User: The target is a transcription factor zinc-finger domain-containing protein from Gammaproteobacteria. Where does the minibinder sit on it?

Target: MKCPKCSSDFEQLQTPLGDVERCTECKGLWIDAYEVEAMKPLADVIDSGDEEIGKAFNVIDRINCPVCPNNQLLRLVDPKQPHIWFESCPTCKGRFYDAGEFKDLATLDLSDFFKKFGLVERL

Starting binder: QPPVIQMTPADVLEHIRRKYESFFERLVEEFRRLHAGDEEAERFIEERRREKRRDFDEMLRRLEARMQ

Here is the predicted structure of the unmutated complex.
């Protein structure tokens, strides 16, 4: 399986909350859509790439699914944070996040997670 | 090829604990700055810190059970 943006190999990150593929060069992330929400608490562990490199790769669109043959990824926005873009396979539902995007997405959602359990209130 | 990161449930719990403690410490620091020199405010925030620590520990226990 090759990175759809730079053609480098992926490396695997295994956690009890899910598994993630990370490009060895650009550090973009390939995550199953059903694991995205569960992986957010670990975003700063799994999204280790340089944000400036990730932004440079944002301009590359119309890329192919690294898993499904002859499938073009769709560029979508996150429904809760529509300034966060990702590429999604309509068949296998895998998602590609450029370096830094998943961590940015999760930072705001982690605050909401703590608020939901009453663990954070304005003082 | 073996995974480059392999986390246990304990690793996940410790990571979440560190993020919460960092986040809550920033809130406490802001409160103390706004109420500098107020002994009653200092007692309040210390009691609040202990209460929230207990609540957080309970949330972690529930999360641990889900990772079984």
């Amino acid at each position: 399986m090759k990175c759809p943006k730079c053609s480098s190999d992926f490396e695997q990150l295994q956690t009890p909350l899910g598994d993630v593929e990370r490009c060895t060069e650009c550090k973009g992330l390939w995550i199953d859509a059903y694991e995205v929400e569960a992986m957010k608490p670990l975003a700063d562990v799994i999204d280790s790439g340089d944000e400036e490199i990730g932004k440079a790769f944002n301009v590359i669109d119309r890329i192919n699914c690294p898993v499904c043959p002859n499938n073009q990824l769709l560029r979508l926005v996150d429904p809760k944070q529509p300034h966060i873009w990702f590429e999604s396979c309509p068949t296998c539902k895998g998602r590609f996040y450029d370096a830094g995007e998943f961590k940015d997405l999760a930072t705001l959602d982690l605050s909401d997670f703590f608020k939901k359990f009453g663990l954070v209130e304005r003082l | 090829q073996p995974p480059v990161i392999q986390m246990t449930p304990a690793d996940v719990l410790e990571h979440i604990r560190r993020k919460y403690e960092s986040f809550f410490e920033r809130l406490v620091e802001e409160f103390r700055r706004l109420h500098a020199g107020d002994e009653e405010a200092e007692r309040f925030i210390e009691e609040r810190r202990r209460e929230k620590r207990r609540d957080f520990d309970e949330m972690l226990r529930r999360l641990e059970a889900r990772m079984q």

Reply: The site spans the target's Gln12 to Leu17, Ala38 to Ile46, and Asp109 to Val120. The binder meets it with an N-terminal loop and two helices. Every structure and outcome here is computed, not measured. Each round is compared with the incumbent, the best design so far.

User: What does p.Val12Asn + p.Phe56Leu do to the binder?

Reply: Val12, in helix 1, touches target Pro16, Leu17 and Leu42; Phe56, in helix 2, touches target Leu119. The pair is computed to be unfavorable. No reliable pose emerges. Polar asparagine may suit that nonpolar patch poorly, but neither replacement is isolated.

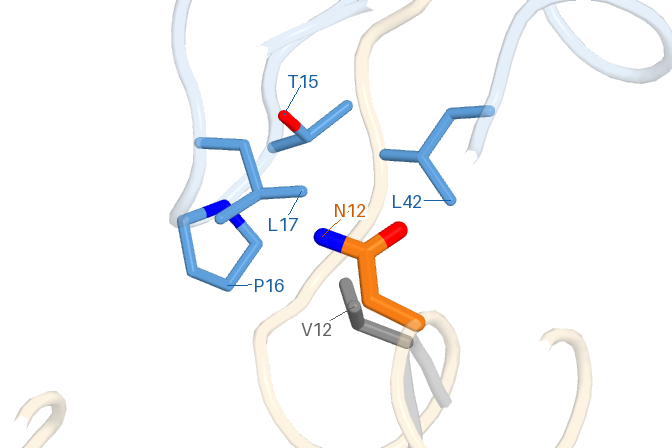
Binder p.Val12Asn overlaid on the incumbent's pose, old side chain gray and new orange, with target Pro16, Leu17 and Leu42 blue. These views use one predicted model apiece and draw its polar contacts as dashes; the text counts only contacts that most of the models share.

User: And p.Gln6Thr + p.His15Arg?

Reply: Loop residue Gln6 hydrogen-bonds to target Gln14. His15, in helix 1, hydrogen-bonds to target Asp44 and rests against Leu42 and Val45. This round is computed to be unfavorable. The binder's placement becomes uncertain, so contacts cannot explain why.

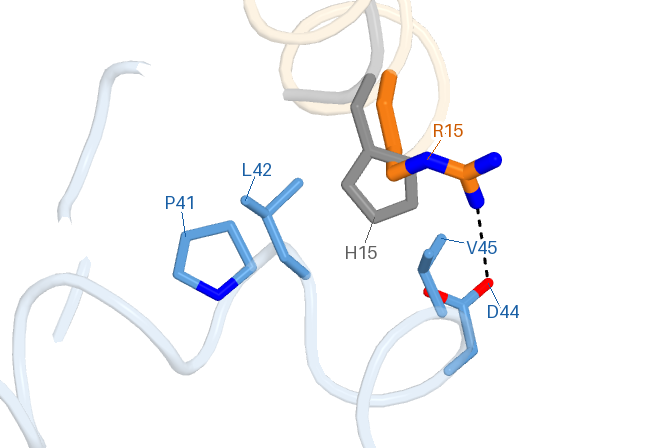
Binder p.His15Arg beside target Leu42, Asp44 and Val45.

User: What about p.Met7Ser?

Reply: Met7, in the loop, pairs its backbone with target Gln14 and lies against Thr15 and Leu42. Serine is computed to be unfavorable. No dependable pose results; plausibly, serine is too small and polar to cover target Leu42.

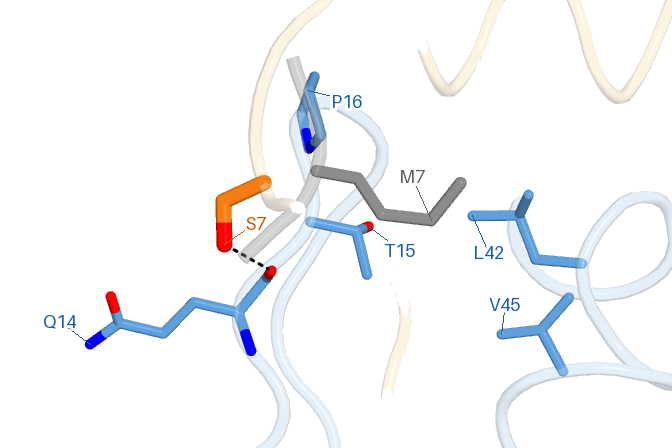
Binder p.Met7Ser near target Gln14, Thr15 and Leu42.

User: How does p.Pro3Arg + p.His15Tyr fare?

Reply: Loop residue Pro3 touches target Gln12 and Gln14, while His15 meets target Leu42, Asp44 and Val45. Together the replacements are computed to be unfavorable. Without a trustworthy pose, the cause stays open.

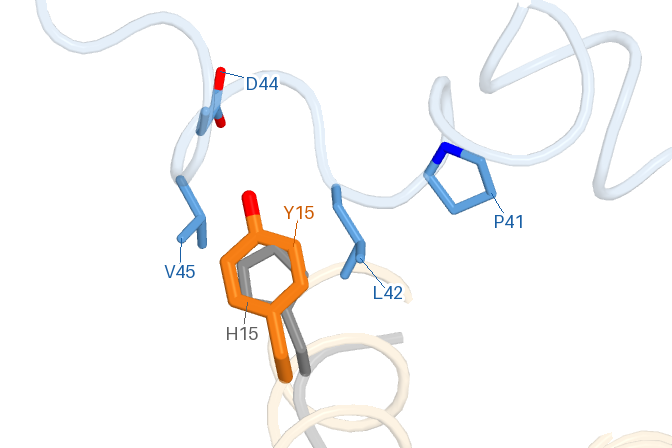
Binder p.His15Tyr with target Leu42, Asp44 and Val45.

User: And p.Val12Ile?

Reply: Val12 nestles among target Pro16, Leu17 and Leu42. Adding one carbon is computed to be unfavorable. The pose is uncertain, but such sensitivity suggests a tight space.

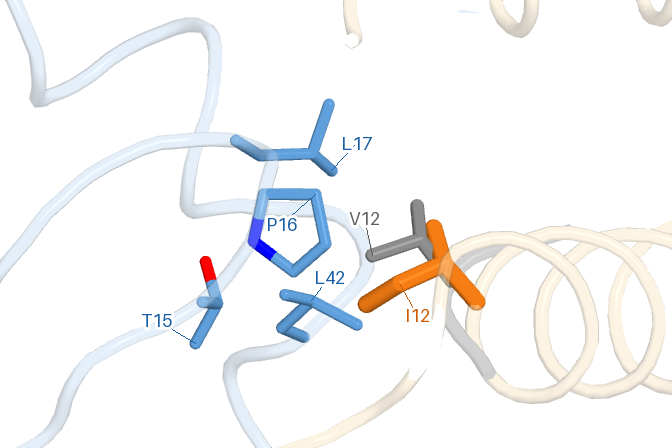
Binder p.Val12Ile among target Pro16, Leu17 and Leu42.

User: What of p.Val12Phe?

Reply: An aromatic ring replaces valine at that same nonpolar patch, and it is computed to be unfavorable. Again the binder cannot be placed reliably. All three replacements tried here are branched or bulky in ways valine is not, so shape probably matters.

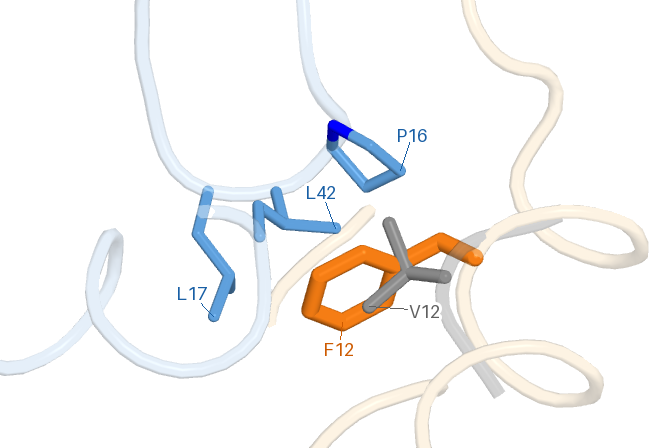
Binder p.Val12Phe facing target Pro16, Leu17 and Leu42.

User: How about p.Met7Tyr + p.His15Tyr?

Reply: Met7 and His15 both touch target Leu42, and hydrogen-bond to target Gln14 and Asp44 respectively. The combination is computed to be unfavorable. No clear pose emerges; two large rings might crowd this region.

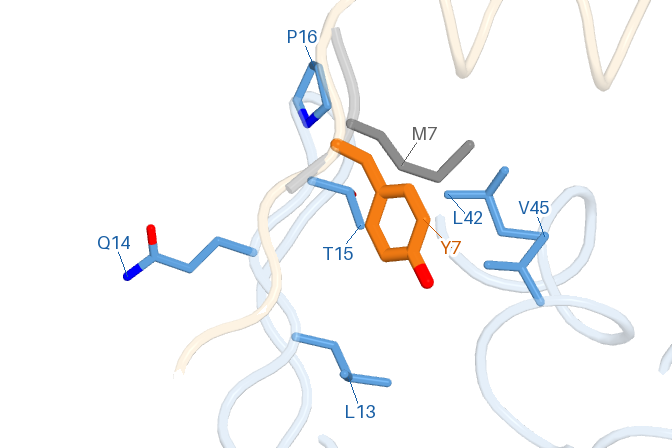
Binder p.Met7Tyr near target Gln14, Thr15 and Leu42.

User: What happens with p.Phe31Ile?

Reply: Phe31, in helix 1, leans on target Leu123. The replacement is computed to be neutral, so the starting design remains the incumbent. Neither Ile31 nor binder Ile45 keeps contact with that leucine, suggesting it contributes little.

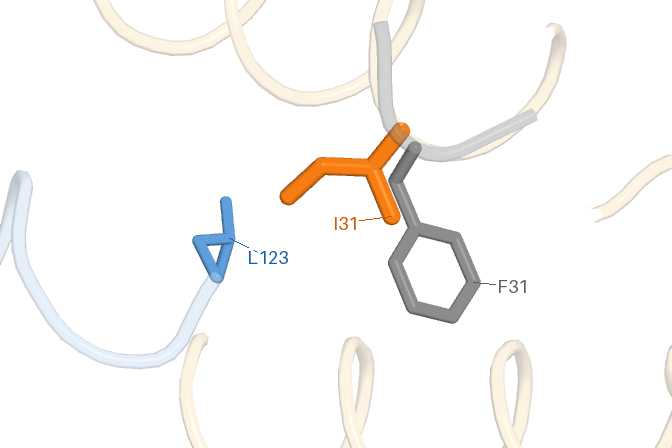
Binder p.Phe31Ile with target Leu123.

User: And p.Ile16Val + p.Arg62Glu?

Reply: Ile16, in helix 1, touches target Pro41; Arg62, in helix 2, has no lasting target contact. This pair is computed to be favorable and becomes the incumbent. Val16 keeps that proline contact and Glu62 makes none, but the pose shifts. Binder Lys19 now hydrogen-bonds to target Pro41's backbone, and binder Tyr20 and Phe24 reach target Leu110 and Phe114 respectively, while the binder's N-terminal tip loses contacts. Better seating of helix 1 may be responsible, though neither replacement can take sole credit.

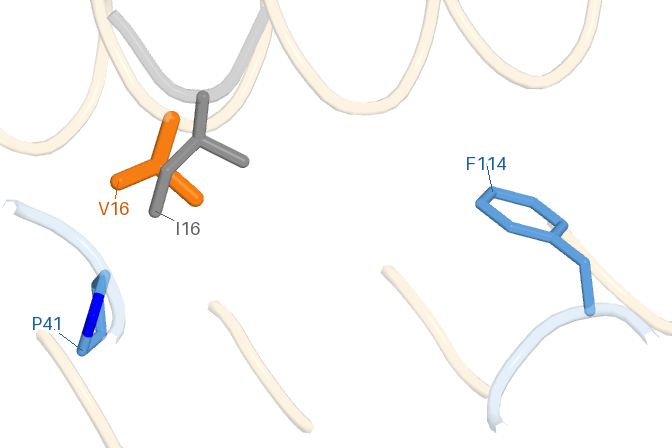
Binder p.Ile16Val with target Pro41 and Phe114.

User: What does p.Lys52Met do?

Reply: In the shifted pose, Lys52 of helix 2 lies against target Phe113, Phe114 and Phe117, hydrogen-bonding to Phe113's backbone. Methionine is computed to be favorable and is carried forward. It touches target Phe114 and Phe117 without that bond, and binder Leu27 reaches target Glu121. An uncharged chain probably suits these aromatic surroundings better.

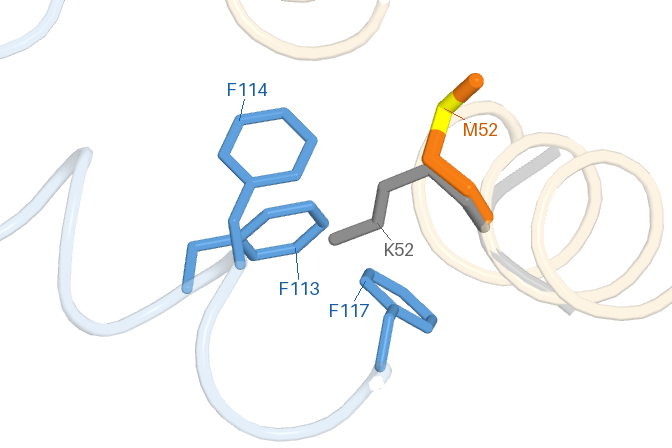
Binder p.Lys52Met beside target Phe113, Phe114 and Phe117.

User: And p.Ile5Asn?

Reply: Loop residue Ile5 currently touches target Leu13, Thr15 and Val45. Computed to be favorable, asparagine joins the incumbent. It hydrogen-bonds to target Gln14's backbone, while binder Val4 takes over target Val45 and binder Lys19 reaches target Leu110; the Glu121 contact disappears. Satisfying an exposed strand backbone may outweigh the lost packing.

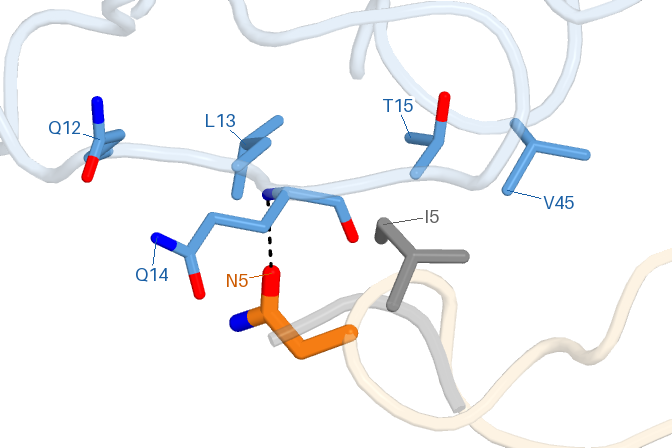
Binder p.Ile5Asn along target Leu13, Gln14, Thr15 and Val45.

User: What about p.Phe23Glu?

Reply: Phe23, in helix 1, covers target Leu110, Ser111 and Phe114. The effect is computed to be neutral, and the incumbent stands. Glu23 retains only target Phe114. Binder Asp55 gains target Phe113, while binder Arg66 loses a hydrogen bond to target Ala38, so gains and losses may cancel.

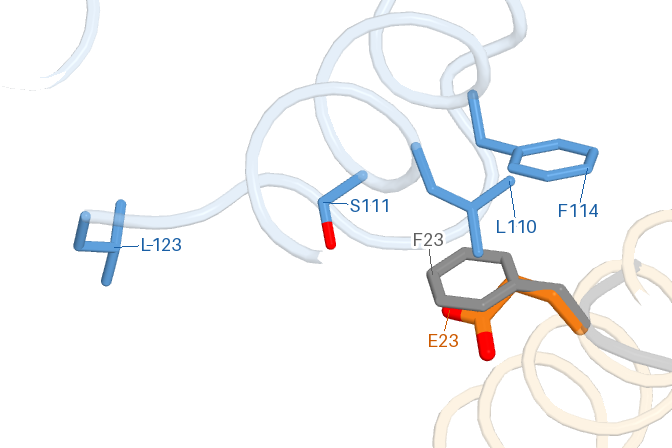
Binder p.Phe23Glu near target Leu110, Ser111 and Phe114.

User: And p.Pro9Ser?

Reply: Pro9, early in helix 1, rests on target Pro16. Serine is computed to be neutral and is not kept. It only grazes that proline, suggesting close packing here is dispensable.

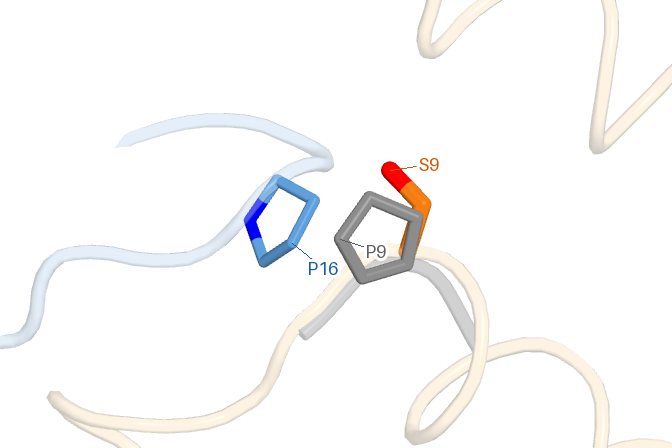
Binder p.Pro9Ser opposite target Pro16.

User: How does p.Phe23Glu + p.Phe56Leu fare?

Reply: Phe23 touches target Leu110, Ser111 and Phe114, while Phe56 now lacks a stable target contact. The pair is computed to be favorable, and both are kept. Glu23 lies against target Leu110 and Phe114; Leu56 just brushes target Phe113, which binder Asp55 now contacts. Since Glu23 alone is neutral, Leu56 appears to make the difference in this setting, perhaps by letting helix 2 settle. Its sparse contact explains little.

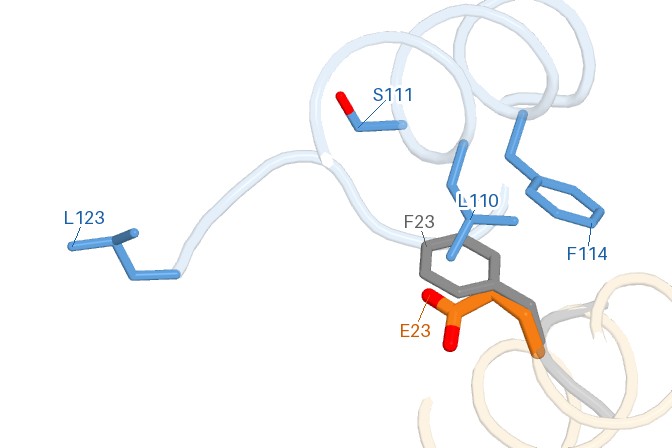
Binder p.Phe23Glu with target Leu110, Ser111 and Phe114.

User: What of p.Ala10Glu + p.His15Tyr?

Reply: Ala10, in helix 1, makes no persistent target contact; His15 hydrogen-bonds to target Asp44 and touches Val45. This round is computed to be neutral, leaving the incumbent unchanged. Glu10 stays free, and Tyr15 lies on target Leu42 and Val45 without the bond. Packing may compensate here, whereas the earlier Tyr15 variants have different partners and a different incumbent.

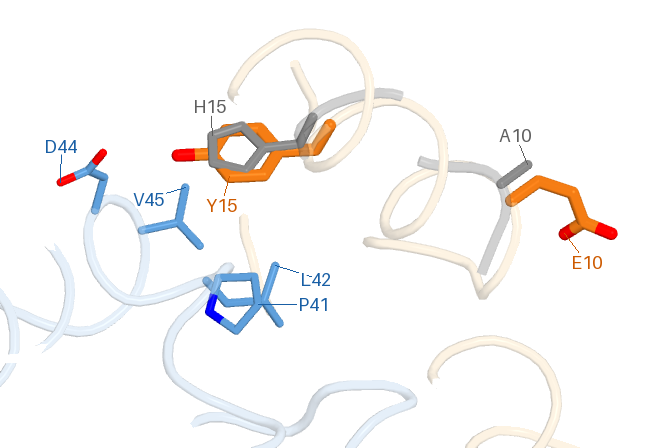
Binder p.Ala10Glu + p.His15Tyr with target Leu42, Asp44 and Val45.

User: And p.Glu23Met?

Reply: Glu23 touches target Leu110 and Phe114. Methionine, computed to be neutral, is not adopted. It keeps both contacts, and binder Leu27 and Met52 add packing. Position 23 seems tolerant of quite different chemistries.

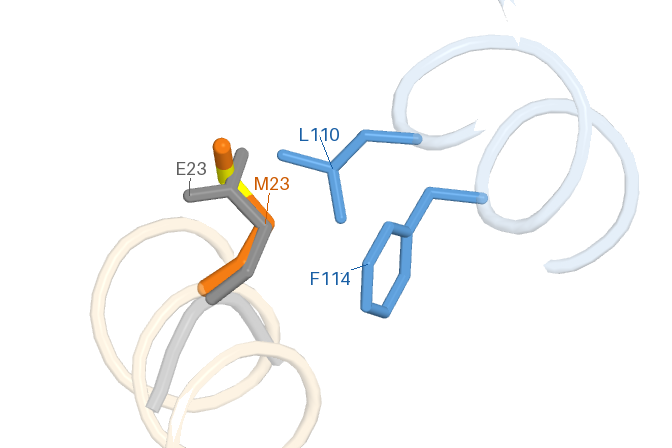
Binder p.Glu23Met beside target Leu110 and Phe114.

User: What does p.Tyr20Lys + p.Phe44Tyr do?

Reply: Tyr20, in helix 1, sits against target Leu110, Phe113 and Phe114; Phe44, in helix 2, touches target Leu119. The pair is computed to be strongly unfavorable and is dropped. Lys20 loses target Phe113, and binder Lys19 loses its bond to target Pro41. Tyr44 keeps its contact and hydrogen-bonds to target Phe117's backbone. A charge in the nonpolar cluster is the likelier cause, though it is not tested alone.

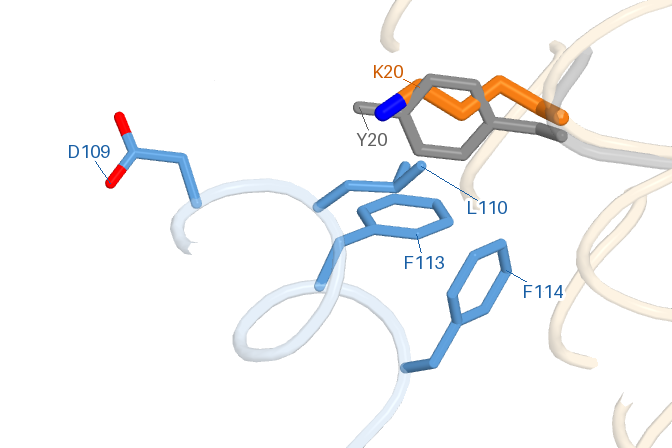
Binder p.Tyr20Lys among target Leu110, Phe113 and Phe114.

User: Which design ranks highest overall?

Reply: The one carrying p.Ile5Asn + p.Ile16Val + p.Phe23Glu + p.Lys52Met + p.Phe56Leu + p.Arg62Glu. It is computed to be far more favorable than the start, with a confidently predicted interface.

Its sequence: QPPVNQMTPADVLEHVRRKYESEFERLVEEFRRLHAGDEEAERFIEERRREMRRDLDEMLRELEARMQ

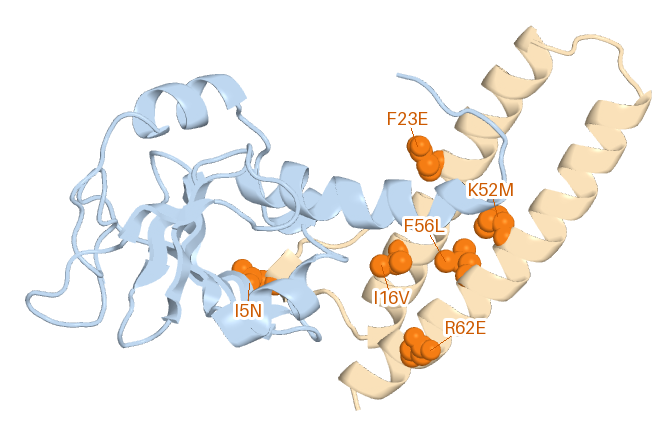
The whole complex, target pale blue and binder pale orange, with side chains differing from the start as orange spheres.

User: What does this target want from a binder?

Reply: Along the target's strand and neighboring Leu42, the predictions favor a hydrogen-bonding Asn5, a long nonpolar Met7 and a compact Val12. Binder His15 and Lys19 supply polar partners for target Asp44. Around target Leu110, Phe113, Phe114 and Phe117, they favor aromatic Tyr20 and uncharged Met52, with leucine at 56 when paired with Glu23. Val16 and Glu62 are supported only together, while binder positions 9 and 23 look tolerant.

The predictions argue against enlarging Val12, shrinking Met7 to serine and, less certainly, putting a charge at position 20.